# An antibody Fv against a Chloroflexota glyoxalase

A lone histidine, set in a loop, stands out in a site that is mostly helical and rich in leucine and glutamate. The site belongs to a glyoxalase from Chloroflexota, and the binder is an antibody Fv. All structures and binding effects described here are computed predictions, and none has been measured.

Target sequence: MTSTIKYITFDCHNPLLLAEFWSAVLEYETENWPVIDGATSKPRDGGVPHIAFIKVPEAKTAKNRLHLDIQPVDGAMESEVERLVELGATRIDVFNEPSETWTVMNDPEGNEFCVLKPRFAES

Starting Fv: VH: QVQLQESGPGLVKPSQTLSLTCSFSGFSLSTKDTGVGWIRQPSGKGLEWLAHIYYDDEKNYNPSLKSRLTISKDTSKNQVSLKITSVTAADTAVYFCAHQTKALKPFRMWGQGTLVTVSS VL: DIQMTQSTSSLSASVGDRVTITCRASQSIYTMLNWYQQKPGKAVKLLIYWTDNLQSGVPSRFSGSGSGTDYTLTISSLQQEDFATYFCQQHYSNALTFGQGTKLEIK

The two are predicted to dock like this:
């Protein structure tokens, strides 16, 4: 008997804003949880994990020790970064290592995440 | 960088159809989440949203004006058009187009506007 | 339609003042509220989206707050270039609506 990850949960200031942002990024569906001051972004096919956002009074004060790495499905990393900036993300840095390249970004509340090269890029 | 520019007739006679064109660059309506909206402002008055159209051809109209409005896009030309039928003096205004994202919905970048006067 | 009311149409203030502009929705709009700045001869500028998210390039003296039906734009220390008309706009409904505007003038 084992477990699965059902939710990846972010504490945040505005749950609906982050849920709509991440739903646009991932083509997920947003669900509002008004009773607990939260929201989710969940796969449209009913899969897991979902991404949950829960309103908390504390501000973010340091770099997150966990972040999402996302991979463009059908386009170049650079094109995806431009789309994400239009959606409200901020570009932070680009890393070029001998074997790969990725871009560090912040979501609208400053949560760090990375955009990788697409799955179909040369290996 | 995103840029939008409105063009229109300047002067239109009452009862005619007003046709406006928004020409833009720095984004494409073939790209997910992109859209263009139209907003107007009569002289010395506030802003009134008219319509918007998104990359997937979803359209929404101001309900009070819906029967007179038609919005359309030409993705290959980076243009969005708005028509207003049966114009009156009340349609005299500066007309703006603006870039909008479907998901979060702010009008992030606006054109400078074009004045349309409805007069005999 | 969701009506947006800016109860003050004109407000006089001096450079350095803290200024608050209010906006009330006719029903709850769940923080889906933007603020715009308009100056004569200039393109309309987005300041704040989703109540309190500052648009890129907007000075940090601008801030927003609110929930439910009641929303505010605050300028913490007014500058000469901030004299303009300010509009709120809701996007909870697909029928987008603006407040009538609040003109901020030099006292």

Binder residues are marked HC (heavy chain) or LC (light chain), and unmarked residues belong to the target. Numbering runs sequentially along each chain and follows no antibody scheme. Each mutant is built from and compared with the current lead, the best design up to that point.

## CDR-H1 and CDR-L2

HC D33E lengthens a CDR-H1 aspartate that forms a salt bridge with Arg83 and rests against Leu87. By the score, the mutant is inferior to the starting design. It has no reliable predicted pose. Since the charge is unchanged, the extra methylene may misplace the carboxylate.

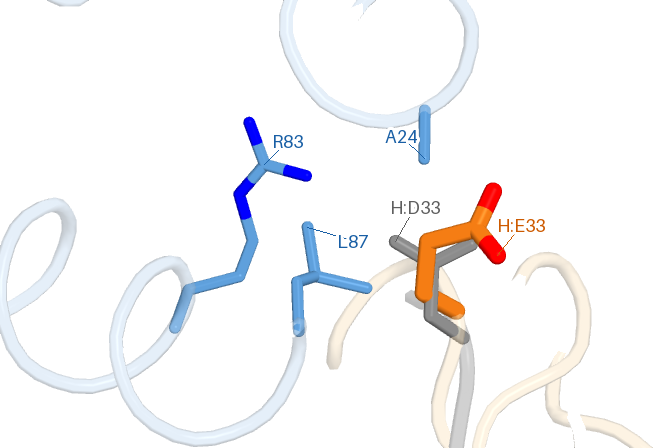
HC D33E, with the old side chain in gray, the new one in orange, and target Ala24, Arg83 and Leu87 in blue. Each close-up shows one of several predicted models, with close polar atoms joined by dashes; the discussion ignores those that don't recur across predictions.

LC N53T replaces a CDR-L2 asparagine that only grazes Leu17 and Pro108. This mutant is also inferior, and the starting design remains the current lead. The complex cannot be modelled with confidence, and such faint original contacts do not explain why.

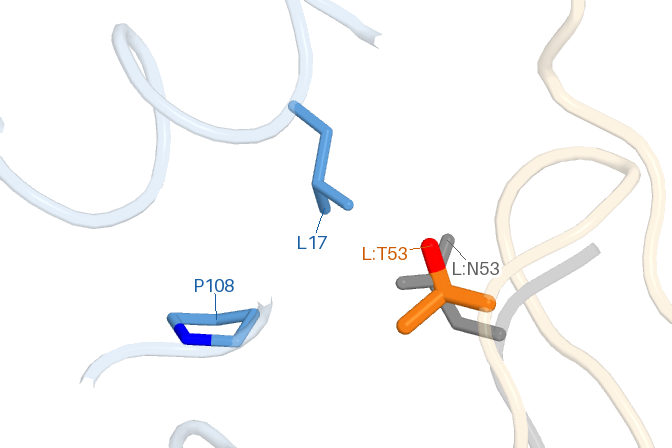
LC N53T beside target Leu17 and Pro108.

HC T34M changes a CDR-H1 threonine that has no steady contact with the target. The mutant is superior by the score and becomes the current lead. HC Met34 lies against Glu86 and HC Lys32 gains contact with Arg83, although HC Leu104 loses Leu17. The long, flexible methionine probably spans a gap that threonine cannot.

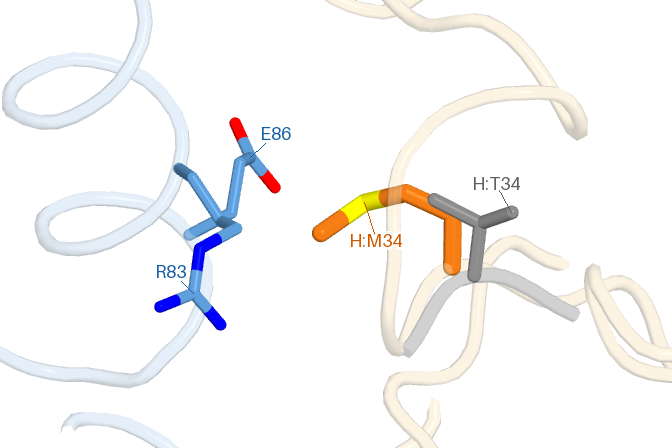
HC T34M with target Arg83 and Glu86.

LC Y49T and LC W50Q remove two neighboring aromatic side chains. LC Tyr49, in the framework, brushes Leu17, Gly88 and Pro108, while LC Trp50 covers Leu16, Leu17 and Glu20. The pair is far inferior by the score. No dependable pose emerges. Taking the indole off two leucines is a plausible cause, but the edits cannot be separated.

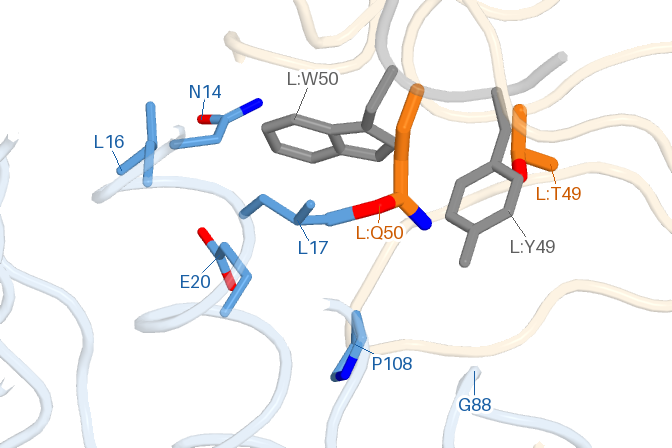
LC Y49T and LC W50Q among target Asn14, Leu16, Leu17, Glu20, Gly88 and Pro108.

Another mutant combines HC D33W with LC W50Q, changing the aspartate at Arg83 and Leu87 and the tryptophan over Leu16, Leu17 and Glu20. It too is far inferior to the current lead, and its placement is uncertain. Suspicion falls on LC W50Q as the shared edit, though the bulky HC Trp33 may also contribute.

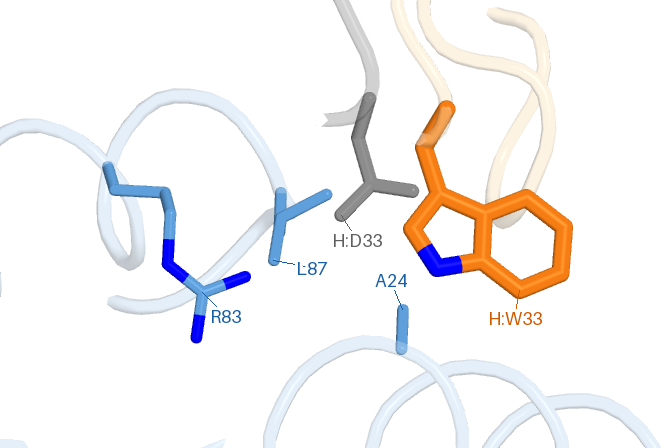
HC D33W near target Ala24, Arg83 and Leu87.

## CDR-H3 at Glu86

HC R108S comes with LC D52T. In the current lead, HC Arg108 lies against Glu86, forms a salt bridge with it and hydrogen bonds to its backbone, while LC Asp52 hydrogen bonds to His13. The result is far inferior by the score, with no trustworthy pose. Lost polar contacts at either position could be responsible.

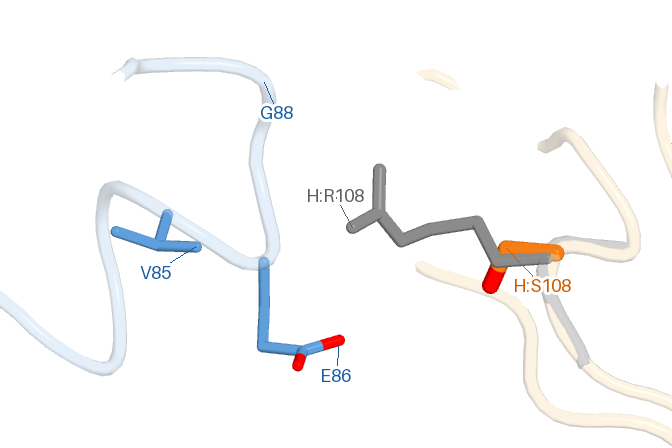
HC R108S, laid onto the earlier design's pose, with target Val85, Glu86 and Gly88.

HC R108P changes only the arginine that holds Glu86. This mutant is far inferior as well, and its contacts cannot be assigned reliably. Proline offers neither a charge nor a hydrogen bond donor, and it may also distort the loop.

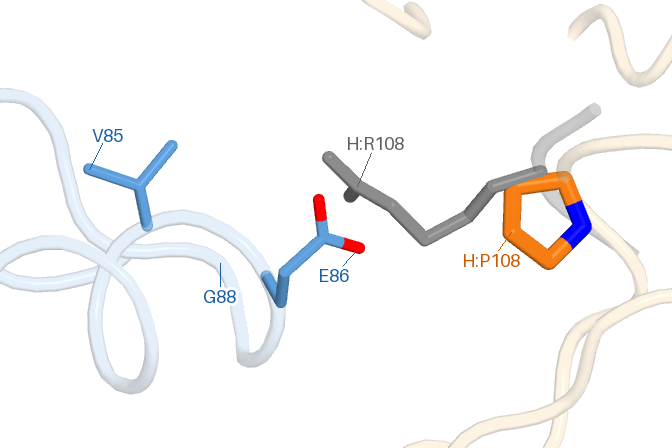
HC R108P with target Val85, Glu86 and Gly88.

HC R108N puts a short, neutral amide in place of the same partner of Glu86. By the score it is inferior. HC Asn108 only skims Glu86, and HC Lys32 loses Arg83, while LC Tyr49 settles onto Leu17. Polarity alone seems a poor substitute for arginine's reach and charge.

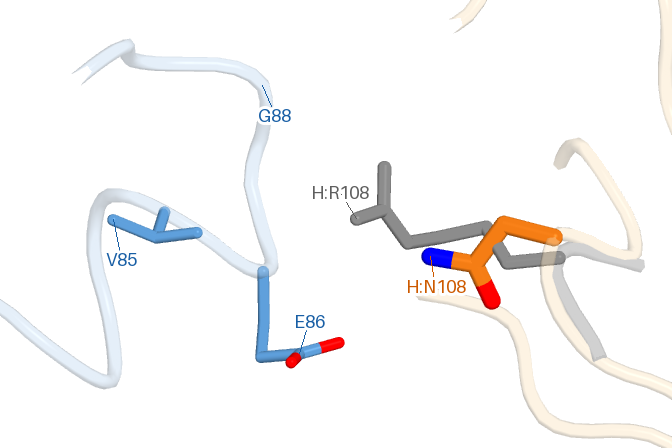
HC R108N beside target Val85, Glu86 and Gly88.

HC R108Y exchanges the arginine at Glu86 for an aromatic ring. The mutant is far inferior, so the current lead keeps HC Arg108. No convincing pose is found. Taken together, the substitutions suggest that this position needs a long, positive side chain and that bulk cannot stand in for it.

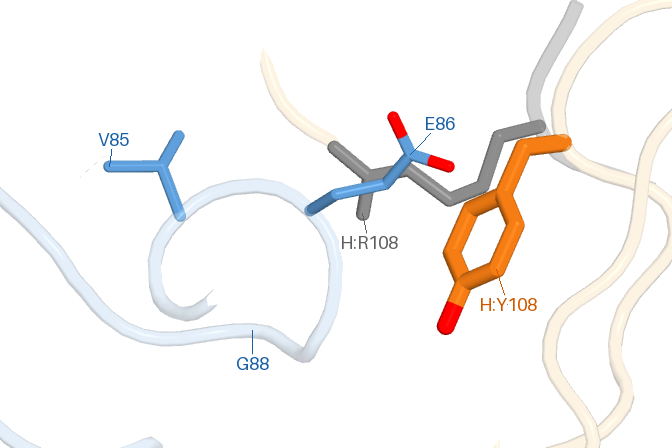
HC R108Y near target Val85, Glu86 and Gly88.

## The helix around Leu17 and its surroundings

LC W50Y puts a smaller aromatic where tryptophan covers Leu16, Leu17 and Glu20. The score marks the mutant as inferior. LC Tyr50 keeps both leucines and makes a backbone hydrogen bond to Asn14, but no longer rests on Glu20. LC Tyr49 and LC Asn53 gain contact with Leu17, and HC Lys32 loses Arg83. The broader indole probably covers this stretch of helix better.

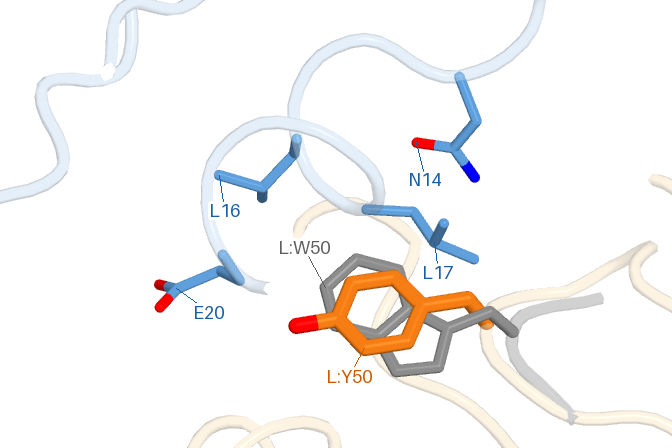
LC W50Y with target Asn14, Leu16, Leu17 and Glu20.

HC L104I moves the branch point of a CDR-H3 side chain that, in the current lead, touches only Glu20. Superior by the score, this mutant becomes the current lead and carries HC T34M with it. HC Ile104 reaches Leu17, Glu20, Phe21 and Leu87. LC Tyr49 and LC Asn53 close in on Leu17, and LC Trp50 gains a backbone hydrogen bond to Asn14, while LC Met32 loses Leu16. Because leucine and isoleucine are isomers, the gain likely comes from a better fit in shape to this hydrophobic patch.

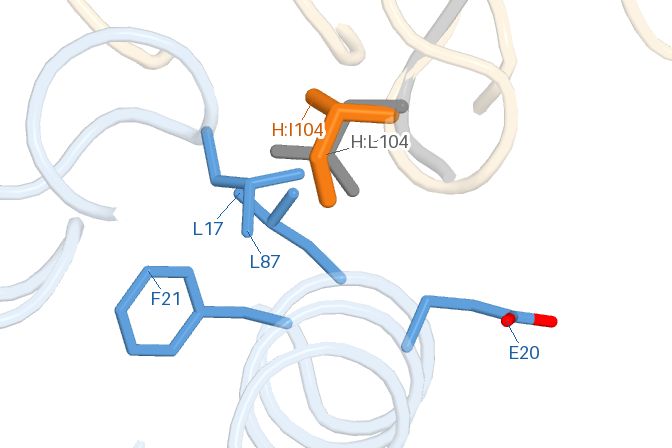
HC L104I among target Leu17, Glu20, Phe21 and Leu87.

HC K32F is paired with LC Y49T. The lysine lies against Glu27 in a salt bridge, and the tyrosine now rests on Leu17. Against the current lead, the mutant is far inferior. Its binding mode is unresolved, and losing either the charge pair or the aromatic contact could account for the drop.

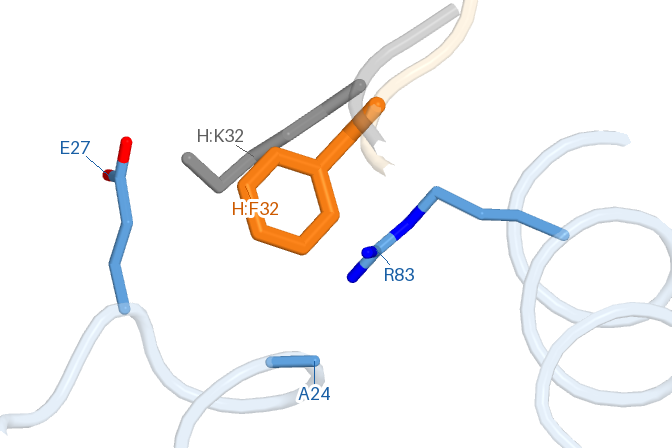
HC K32F, laid onto the earlier design's pose, with target Ala24, Glu27 and Arg83.

HC I104K introduces a charge where isoleucine meets Leu17, Glu20, Phe21 and Leu87. By the score this is far inferior, and no reliable complex is predicted. Although Glu20 is close, burying an ammonium group among nonpolar side chains probably costs more than a salt bridge could repay.

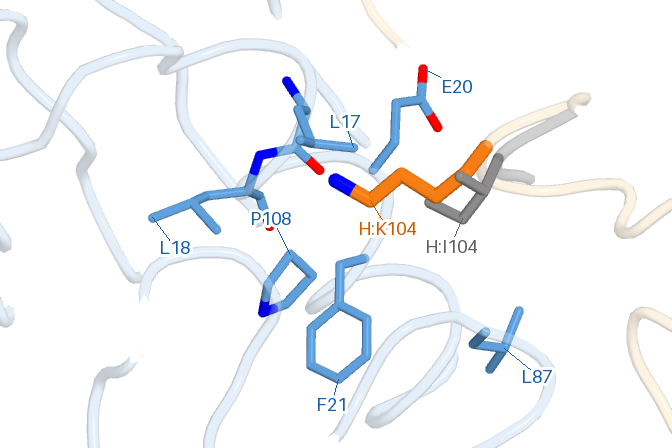
HC I104K, laid onto the earlier design's pose, with target Leu17, Leu18, Glu20, Phe21, Leu87 and Pro108.

## The contacts at Leu87 and Leu16

HC T101N and LC W50Y alter a CDR-H3 threonine on Glu86 and Leu87 and the tryptophan that contacts Asn14, Leu16, Leu17 and Glu20. The combination is far inferior by the score. HC Asn101 keeps Leu87 but trades its packing against Glu86 for a hydrogen bond to that residue's backbone. LC Tyr50 keeps the backbone hydrogen bond to Asn14 and lies on Asn14, Leu16 and Leu17, again without Glu20. Elsewhere, LC Tyr30 meets Pro34, LC Met32 meets Leu16, and LC Asp52 presses against His13, so added contacts need not mean a better design. LC W50Y, inferior alone in an earlier lead, probably explains part of the loss, but the share of HC T101N is unknown.

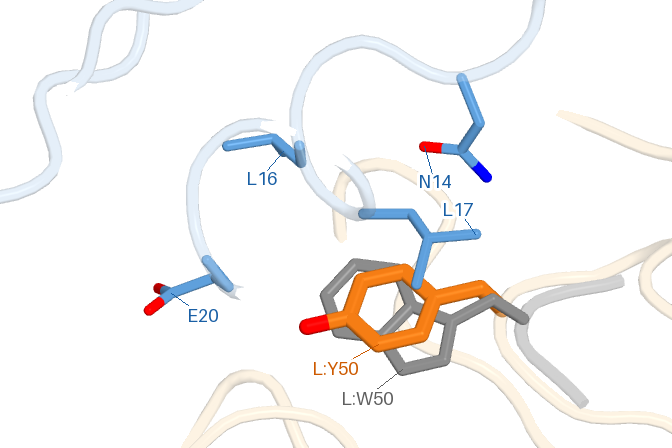
LC W50Y beside target Asn14, Leu16, Leu17 and Glu20.

HC D33Q and LC Y30G replace the aspartate that pairs with Arg83 and touches Leu87, along with a CDR-L1 tyrosine that grazes Leu16. The mutant is superior by the score, and both edits are kept. HC Gln33 gives up the salt bridge and sits against Ala24 and Leu87, while LC Gly30 makes no lasting contact. LC Thr31 gains packing against Asn14 and LC Met32 regains Leu16, but LC Trp50 loses its hydrogen bond to Asn14 and LC Asn53 leaves Leu17. A neutral amide may suit the nonpolar surface better than the similarly sized glutamate does, or glycine may let CDR-L1 settle differently. Neither edit is tested alone.

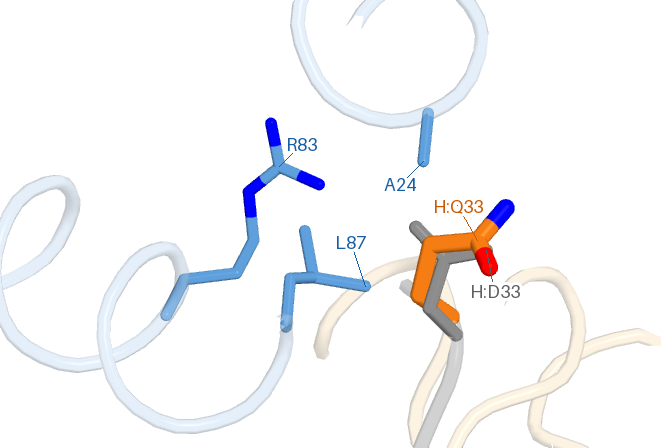
HC D33Q with target Ala24, Arg83 and Leu87.

## The whole interface

The best design carries HC D33Q, HC T34M, HC L104I and LC Y30G. It is far superior to the start by the score, and its interface is predicted with confidence.

Final Fv: VH: QVQLQESGPGLVKPSQTLSLTCSFSGFSLSTKQMGVGWIRQPSGKGLEWLAHIYYDDEKNYNPSLKSRLTISKDTSKNQVSLKITSVTAADTAVYFCAHQTKAIKPFRMWGQGTLVTVSS VL: DIQMTQSTSSLSASVGDRVTITCRASQSIGTMLNWYQQKPGKAVKLLIYWTDNLQSGVPSRFSGSGSGTDYTLTISSLQQEDFATYFCQQHYSNALTFGQGTKLEIK

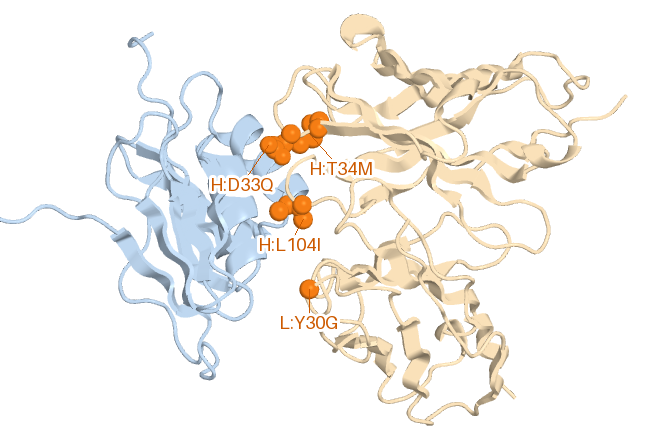
The final complex, with the target in pale blue, the binder in pale orange and the side chains that differ from the start as orange spheres.

The predictions favor hydrophobic cover for the target's leucines. Isoleucine suits HC 104, where it meets Leu17, Phe21 and Leu87. Tryptophan suits LC 50, over Leu16 and Leu17, with LC Met32 and LC Tyr49 alongside. At Glu86 the preference is for a long, positive arginine at HC 108 and a flexible methionine at HC 34, supported by HC Thr101 and a hydrogen bond from HC His99. Glutamine fits HC 33, at least in company with LC Gly30. The target's loops take polar partners: HC Lys32 for Glu27, LC Thr31 for Asn14 and LC Asp52 for His13.

The predictions argue against lysine at HC 104, neutral residues at HC 108, smaller side chains at LC 50, glutamate at HC 33 and threonine at LC 53. Replacing HC Lys32, HC Thr101, LC Tyr49 or LC Asp52 also calls for caution, though that evidence comes only from paired edits.